The starting design is an antibody Fv directed at a bacterial protein that contains a polymerase beta nucleotidyltransferase domain.

Target sequence: MKLLSVNEREKILKDELSRIIDIIKNEYRPDKIILFGSLASGRIHEWSDVDLLIVKNTEKRPVDRIMEICRLVHPKVGIDLFVYTPAEYEILVKEKFSLIMDILSKGRVLYEKRN

Starting design: VH: QVQLVQSGAEVKKPGASVKVSCKASGYTFTESSISWVRQAPGQGLEWMGVIYNDGSAEYAQKLQGRVTMTTDTSTSTAYMELRSLRSDDTAVYYCARTFPSIMNVWGQGTTVTVSS VL: DIQMTQSPSSLSASVGDRVTITCRASEDVLNFLSWYQQKPGKAPKLLIYARNSRQTGVPSRFSGSGSGTDFTLTISSLQPEDFATYYCQQEFYDYTFGQGTKLEIK

Modelled complex:
């Protein structure tokens, strides 16, 4: 059994990211998707995951938001997932929560809904 | 800044009720939830429940039926009432701002002593 | 109900030591794991949330890590003000705390 190289791991993660983003855009239909973590920075390690922040208007509890996306996507790699409503997102930014400030400074917007 | 200030210490007899207040300032009260956490002497933290910004509440199963959590948005104050008090309800009771699901600001604590 | 189990229940350490405290959840809590510090007579203070995000004002010697059901709080070089009780908490299903780990001066 071989450990995957960093380049092989990166390709798997990027292929999976592309698949996941397509499903989320078309079926979940969020307001915004932000990539963060190692895929956004380019510092891929053999244990790297897909890290996403999603902004979606919803009345569901946090656990149910995550479970809904996981049921749609069936992720094949490790995934870190944060789902906030637009109101929650605005408050997190206004109050400068360290998680959100780091994502905004180092992350990449992959999708944003147009009006 | 964001601050939670709780009501003062209470001494109660078994069978009585206690109602602890938690006044919030420094943020828009209706944008966050308030959790209540208690700590018996020498013991760990025990989550009691949360009152959400829409006025609904969830309670720890152990306390279901004995606890009521409410808010008064006009005074930015949360309340926790514990009924049918027992000696093992002796604890420090904390309120904590919960947003989105993180207890990031805590009140100073309210000591409730239940003794016969 | 989800169970949160910390190890060890207590430990003694010296200033300058590297300290690790572990937390195990009985079910997968994803990244919804927080760490709190509590000194005697004081309210708990949030240190780490979202598994590894430091709260504003928390020194960089505190770090969180873990995956699945197993999480670790690390203090890289212990300072005198770090002697306290530490609690993990999951906030994925409800708001269950671990039983605490008391860190004492050796």
């Amino acid at each position: 059994m071989k450990l995957l190289s960093v380049n092989e791991r990166e390709k798997i993660l990027k292929d999976e990211l592309s698949r996941i983003i397509d499903i989320i855009k078309n079926e979940y239909r969020p307001d915004k998707i932000i990539l963060f973590g190692s895929l956004a920075s380019g510092r891929i390690h053999e244990w790297s995951d897909v890290d996403l922040l999603i902004v979606k208007n919803t009345e569901k509890r946090p656990v149910d938001r995550i479970m809904e996306i996981c049921r749609l996507v069936h992720p094949k790699v490790g995934i870190d997932l944060f789902v906030y409503t637009p109101a929650e997102y605005e408050i997190l930014v206004k109050e400068k929560f360290s998680l959100i400030m780091d994502i905004l400074s180092k992350g990449r917007v992959l999708y944003e809904k147009r009006n | 800044q964001v601050q939670l200030v709780q009501s003062g210490a209470e001494v109660k007899k078994p069978g009585a009720s206690v109602k602890v207040s938690c006044k919030a300032s420094g943020y828009t009260f209706t944008e966050s939830s308030i959790s209540w956490v208690r700590q018996a002497p020498g013991q760990g933290l025990e989550w009691m429940g949360v009152i959400y910004n829409d006025g609904s509440a969830e309670y720890a199963q152990k306390l279901q039926g004995r606890v009521t959590m409410t808010t008064d948005t006009s005074t930015s104050t949360a309340y926790m009432e514990l009924r049918s008090l027992r000696s093992d309800d002796t604890a420090v009771y904390y309120c904590a701002r919960t947003f989105p699901s993180i207890m990031n600001v805590w009140g100073q604590g309210t000591t409730v002593t239940v003794s016969s | 109900d989800i169970q949160m189990t910390q190890s060890p229940s207590s430990l003694s350490a010296s200033v300058g030591d590297r300290v690790t405290i572990t937390c195990r959840a009985s079910e997968d809590v994803l990244n919804f794991l927080s760490w709190y510090q509590q000194k005697p007579g004081k309210a708990p203070k949030l240190l780490i949330y979202a598994r590894n995000s430091r709260q504003t004002g928390v020194p960089s010697r505190f770090s969180g890590s873990g995956s699945g059901t197993d999480f670790t709080l690390t203090i890289s070089s212990l300072q005198p003000e770090d002697f306290a009780t530490y609690y993990c908490q999951q906030e994925f299903y409800d708001y269950t705390f671990g039983q605490g780990t008391k860190l004492e001066i050796k």

All structures and effects on binding here are computed estimates, not measurements. Numbering is sequential along each chain. Binder residues carry the prefix VH or VL, and unprefixed residues belong to the target.

The heavy chain sits against a target helix. In CDR-H3, VH F99 nestles among E88, I91, L92 and F97, VH P100 rests on Y84 and L92, and VH R97 forms a salt bridge with E95. VH E31 also touches I91.

VL L30, VL F32 and VL F92 cover another helix around V63 and I66. VL N31, VL A50 and VL R51 meet the strand carrying D80 and F82, while VL Y49 and VL R54 engage the stretch from F97 to L99. This design is the first baseline, meaning the best design so far, on which each round builds.

## Round 1: VH F99K

Variant VH F99K has far lower predicted affinity than the baseline and is dropped. The phenylalanine lies against E88, I91, L92 and F97, whereas the lysine variant cannot be placed reliably on the target. This largely nonpolar patch probably disfavors a buried charge, even with acidic residues nearby.

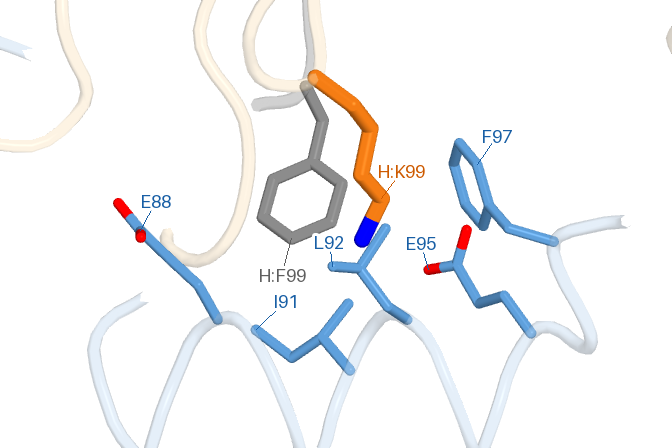
VH F99K is overlaid on the baseline pose, with the old side chain gray, the new one orange, and target E88, I91, L92, E95 and F97 blue. Dashes in these pictures mark polar contacts in a single prediction; the discussion ignores those that don't recur across predictions.

## Round 2: VH E58D + VH P100V + VL E91Y + VL Y93S

Owing to VH E58D + VH P100V + VL E91Y + VL Y93S, the modelled complex weakens sharply, and the baseline stands. Of the original residues, only VH P100 packs firmly, against Y84 and L92. VH E58 grazes R61, VL Y93 grazes R61 and V63, and VL E91 has no consistent partner. The variant has no dependable binding geometry, and the loss cannot be assigned to any one replacement.

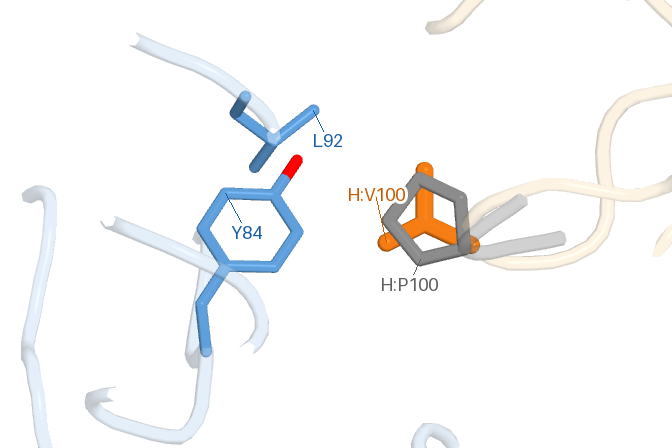
VH P100V is overlaid on the baseline pose beside target Y84 and L92.

## Round 3: VL R54H

The predicted effect of VL R54H on binding is neutral, so arginine stays. Both residues hydrogen-bond to S98 through their backbone, which probably makes the side chain unimportant.

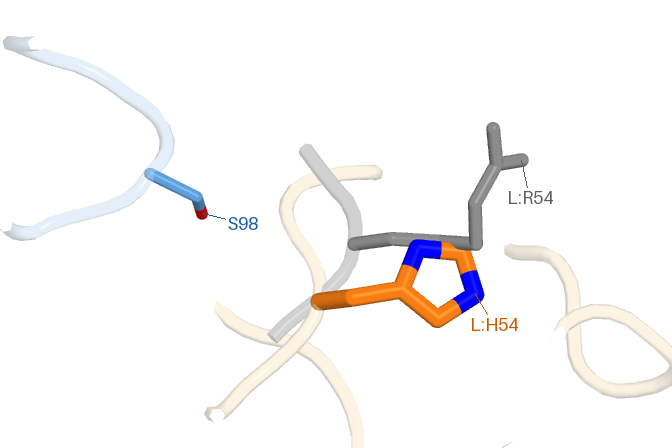
VL R54H is shown with target S98.

## Round 4: VH E58I

With VH E58I in place, the binder is expected to bind less well, and glutamate is retained. Its faint contact with R61 disappears with isoleucine. Opposite charges attract even without close packing, so the glutamate may contribute more than its light touch suggests.

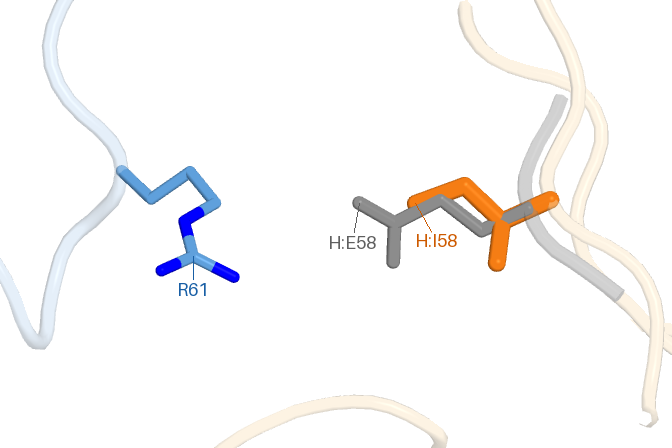
VH E58I is shown with target R61.

## Round 5: VL F92Y

Variant VL F92Y has higher predicted affinity and becomes the baseline. Phenylalanine contacts V63 and I66, while tyrosine keeps only V63. Elsewhere, VL N31 gains a hydrogen bond to the L81 backbone and VL F32 settles against V63. The added hydroxyl has no evident partner, so the benefit may come from better seating of the neighboring loop.

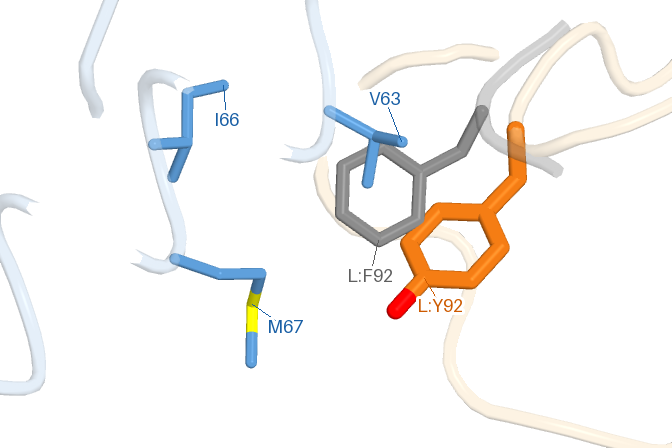
VL F92Y is shown with target V63, I66 and M67.

## Round 6: VH P100I

After VH P100I, the modelled complex holds about as well as before, and proline stays. Isoleucine keeps Y84 and L92 and also reaches P62 and E88. VH E31 gains a salt bridge with K94, but a backbone hydrogen bond from VL Y93 to R61 is lost. These changes may offset one another.

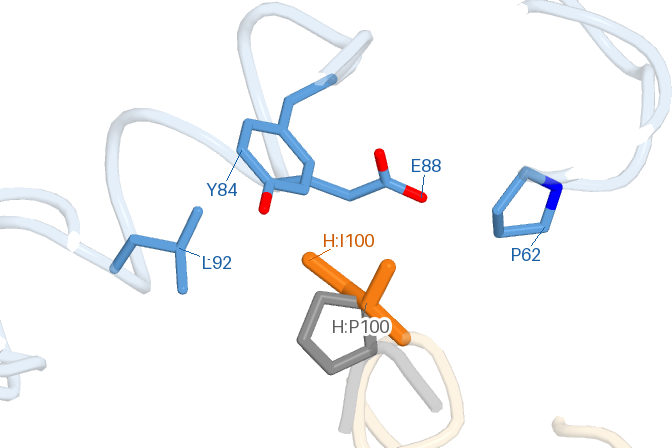
VH P100I is shown with target P62, Y84, E88 and L92.

## Round 7: VL S53E

The effect of VL S53E is a reduction in predicted binding, and it is set aside. Serine only brushes S98 and L99. Glutamate presses against both and hydrogen-bonds to S98 and the L99 backbone, but it also brings its negative charge near D102, and VL Y49 loses contact with F97. Repulsion and lost packing plausibly outweigh the new bonds.

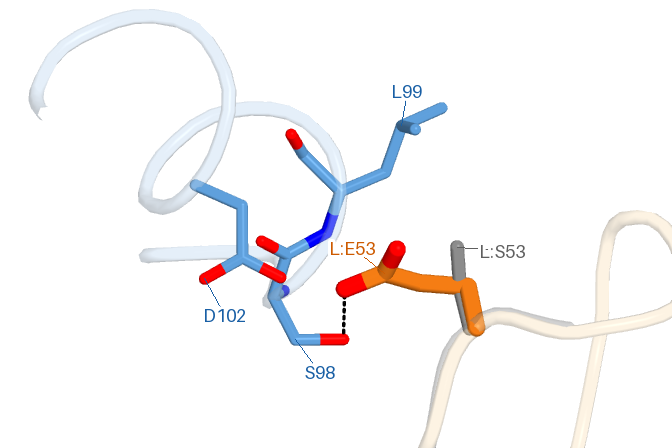
VL S53E is shown with target S98, L99 and D102.

## Round 8: VH F99K

With VH F99K in place, now alongside VL Y92, the binder is predicted to bind far worse, and the baseline is unchanged. The ring's packing against E88, I91, L92 and F97 again gives way to an uncertain placement. The light-chain gain apparently cannot compensate for lysine here.

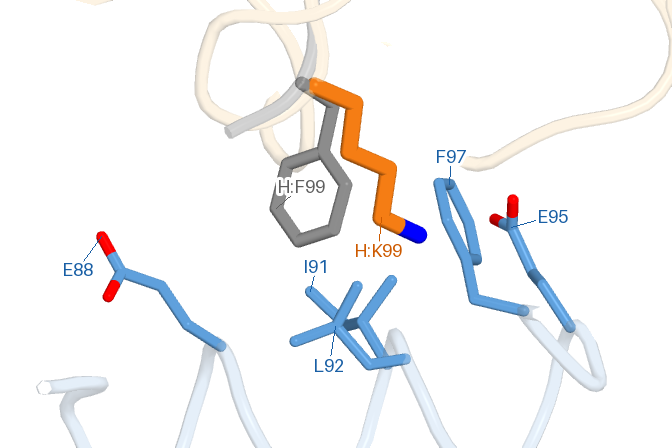
VH F99K is overlaid on the baseline pose beside target E88, I91, L92, E95 and F97.

## Round 9: VL N31I

Variant VL N31I has much lower predicted affinity and is discarded. Asparagine hydrogen-bonds to D80 and the L81 backbone while resting on F82, and no trustworthy arrangement emerges with isoleucine. Its side chain cannot form hydrogen bonds, which suggests that this strand needs a polar partner.

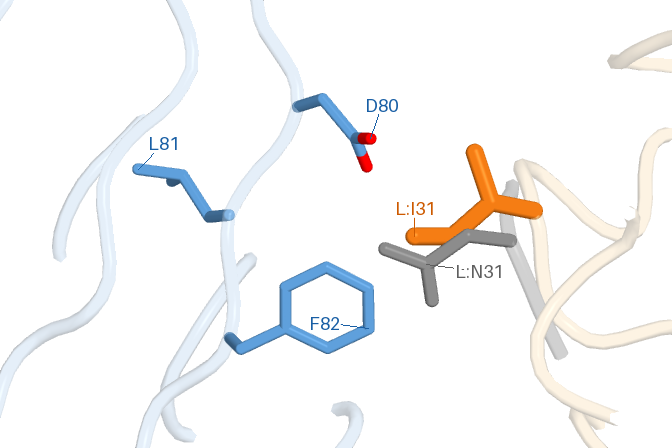
VL N31I is overlaid on the baseline pose beside target D80, L81 and F82.

## Round 10: VL N31H

Owing to VL N31H, the modelled complex strengthens, and the replacement is carried forward. Histidine gives up the bond to D80 but keeps the L81 backbone bond and the F82 contact, and it extends to I66. VL L30 also gains packing against I66, while VL Y93 loses its backbone bond to R61. The imidazole ring probably suits this site because it combines hydrogen bonding with a flat packing surface.

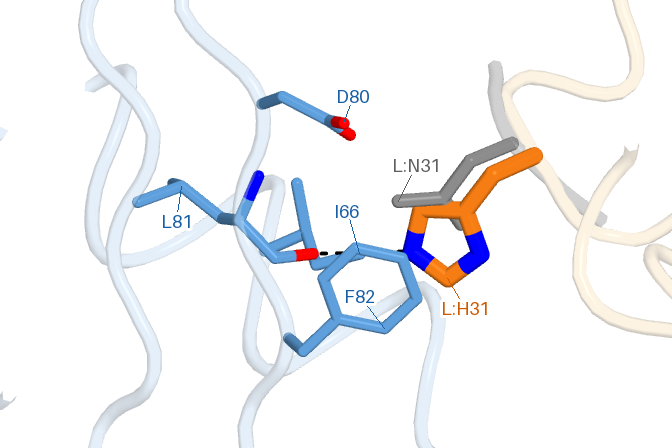
VL N31H is shown with target I66, D80, L81 and F82.

## Round 11: VH E31D

The computed effect of VH E31D, judged against the baseline, is neutral, and it is not adopted in this round. Aspartate touches I91 as glutamate does and carries the same charge, so the shorter reach seems to matter little.

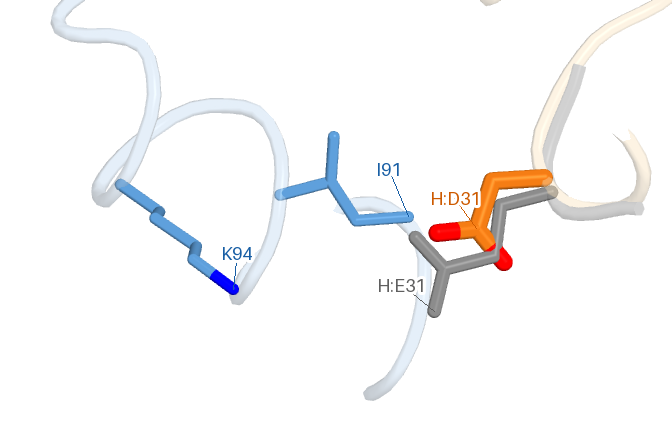
VH E31D is shown with target I91 and K94.

## Round 12: VL N52R

With VL N52R in place, the binder is expected to bind about equally well, so asparagine stays. Arginine turns a position without a stable contact into one that forms salt bridges with target D51 and D80, and VL Y93 regains its backbone bond to R61. The cost of desolvating and ordering a long charged side chain may cancel these gains.

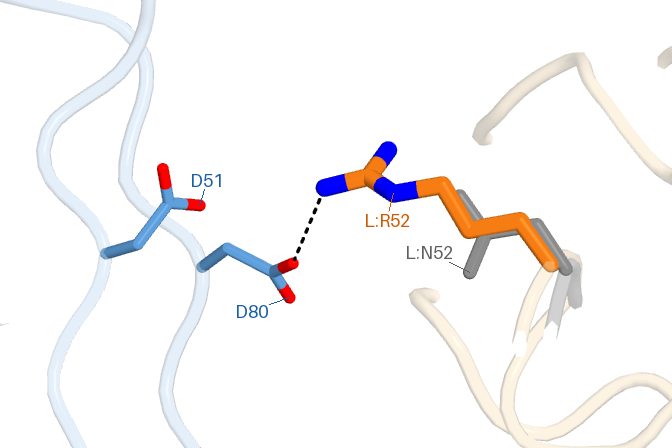
VL N52R is shown with target D51 and D80.

## Round 13: VH E31D + VH S101Q + VL E91Y + VL Y92M

Variant VH E31D + VH S101Q + VL E91Y + VL Y92M has higher predicted affinity, and all four replacements enter the baseline. VH Q101 reaches P62, where serine made no lasting contact. VH D31 still meets I91, VL M92 still meets V63, and VL Y91, like the glutamate before it, has no regular partner on the target.

Elsewhere, VL Y93 gains a hydrogen bond to D64 and VH P100 eases away from L92. The new contacts at P62 and D64 could explain the gain, but no single replacement can be credited.

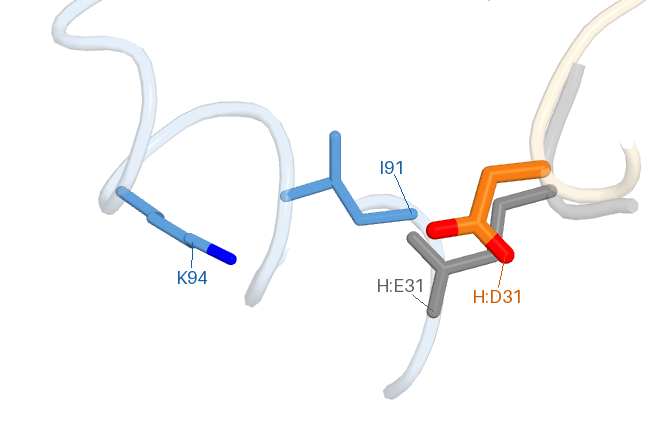
VH E31D is shown with target I91 and K94.

## Round 14: VL M92V

Following VL M92V, the modelled complex is about as stable as before, and methionine remains. Both side chains rest on V63, which suggests that a small nonpolar residue is enough for this contact.

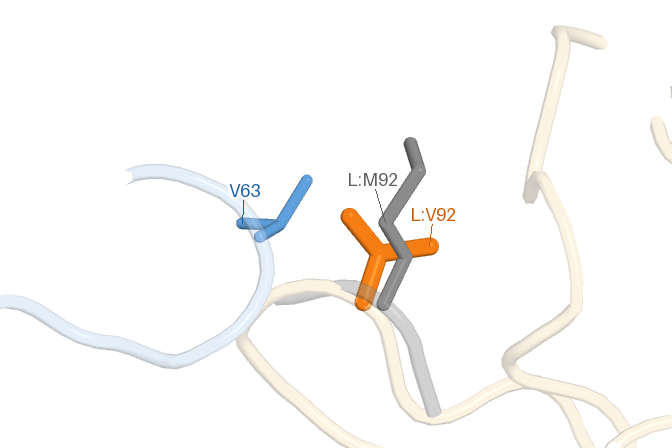
VL M92V is shown with target V63.

## Round 15: VH A57T + VH P100V + VH Q101D + VL H31K

The effect of VH A57T + VH P100V + VH Q101D + VL H31K is a large reduction in predicted binding, and none is kept. VL K31 retains the L81 bond and the F82 contact and forms a salt bridge with D80, but it loses I66. VH V100 packs against Y84 and E88, where proline only skims Y84 and L92. VH D101 stays on P62, and VH position 57 remains unengaged.

VL T56 gains a hydrogen bond to the K96 backbone, but VL L30 loses I66, VL F32 loses P62 and VL Y93 loses V63. Thinner packing along this helix is a plausible cause, although the replacements cannot be judged separately.

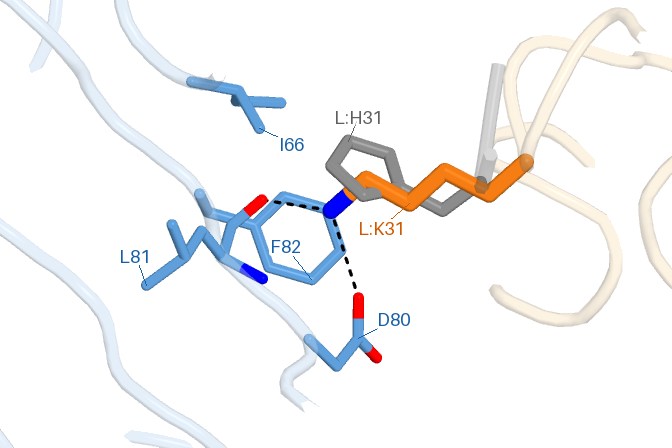
VL H31K is shown with target I66, D80, L81 and F82.

## Round 16: VL R54K

With VL R54K in place, predicted binding is essentially unchanged, as is the baseline. Lysine preserves the backbone hydrogen bond to S98, as histidine does in round 3, again pointing to a contact that depends little on the side chain.

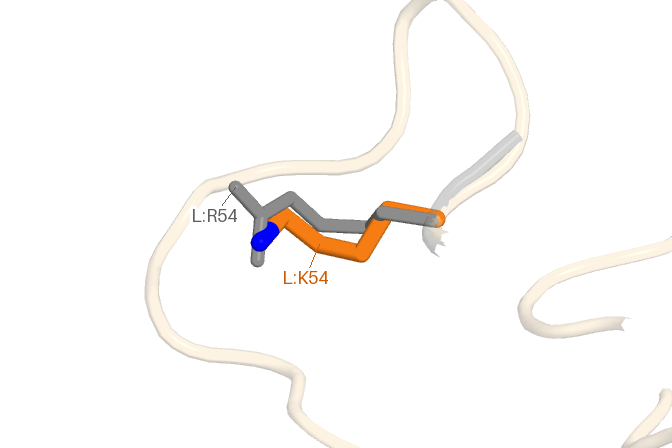
VL R54K is shown with no target residue near enough to be drawn.

## Round 17: VL Y49W

Variant VL Y49W has similar predicted affinity to the baseline, so the framework tyrosine stays. Tryptophan keeps the L99 packing and a hydrogen bond to S98 and adds contact with F97, but it loses tyrosine's bonds to the S98 and L99 backbone. VL S53 now bonds to S98 and the L99 backbone, and VH P100 returns to L92, which may make up the difference.

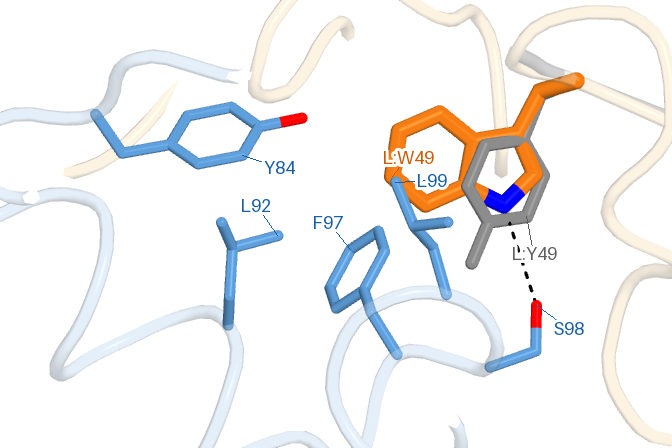
VL Y49W is shown with target Y84, L92, F97, S98 and L99.

## Round 18: VH F99I

After VH F99I, the modelled complex keeps roughly its previous strength, and phenylalanine is retained. Isoleucine holds I91 and F97 but releases E88 and L92, which VH P100 takes over. Together with the lysine results, this suggests that nonpolar character matters more here than an aromatic ring.

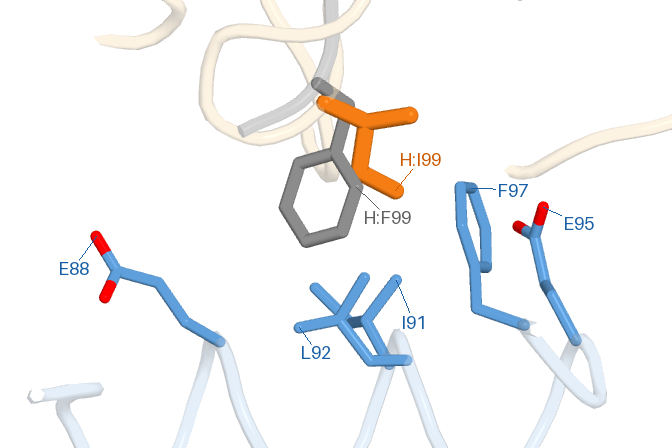
VH F99I is shown with target E88, I91, L92, E95 and F97.

## Final design

The best design is the baseline set in round 13, which differs from the start by VH E31D + VH S101Q + VL N31H + VL E91Y + VL F92M. It is predicted to bind far better than the starting design, and its interface is modelled with confidence.

Final sequence: VH: QVQLVQSGAEVKKPGASVKVSCKASGYTFTDSSISWVRQAPGQGLEWMGVIYNDGSAEYAQKLQGRVTMTTDTSTSTAYMELRSLRSDDTAVYYCARTFPQIMNVWGQGTTVTVSS VL: DIQMTQSPSSLSASVGDRVTITCRASEDVLHFLSWYQQKPGKAPKLLIYARNSRQTGVPSRFSGSGSGTDFTLTISSLQPEDFATYYCQQYMYDYTFGQGTKLEIK

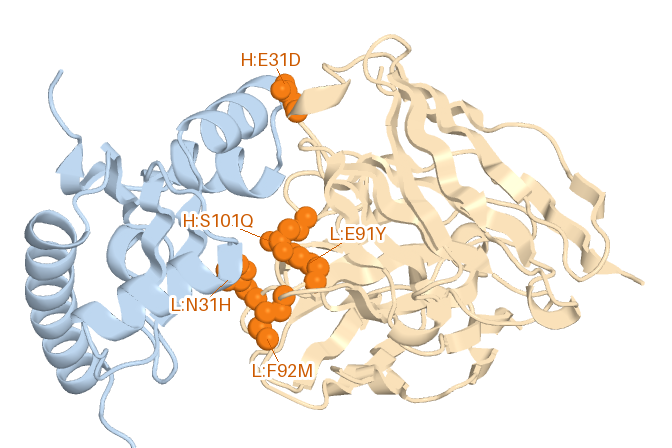
The final complex is shown with the target pale blue, the binder pale orange, and side chains that differ from the start as orange spheres.

## What the target wants from a binder

The predictions favor a nonpolar side chain at VH 99, either phenylalanine or isoleucine, against I91 and F97. At VL 31 they favor a residue that both hydrogen-bonds to the L81 backbone and packs against I66 and F82, with histidine the best of those tried. Glutamate is preferred over isoleucine at VH 58, and it forms a salt bridge with R61 in the final model.

Broad coverage from P62 to I66 also appears favorable, supplied by VH Q101, VL L30, VL F32, VL Y93 and either methionine or valine at VL 92. Tyrosine and tryptophan serve comparably at VL 49, beside S98 and L99. The salt bridges from VH R97 to E95 and from VL R51 to D80 are present in both the starting and final designs, but their importance is untested. VH 31 and VL 54 tolerate the replacements tried.

The predictions disfavor lysine at VH 99, isoleucine at VL 31 and a negative charge at VL 53, near D102. Both combinations containing VH P100V fare badly, although valine is never tested alone. Extra contacts do not by themselves raise predicted affinity, as VH P100I and VL N52R show, so preserving the nonpolar packing and the bond to the strand appears more useful than adding salt bridges.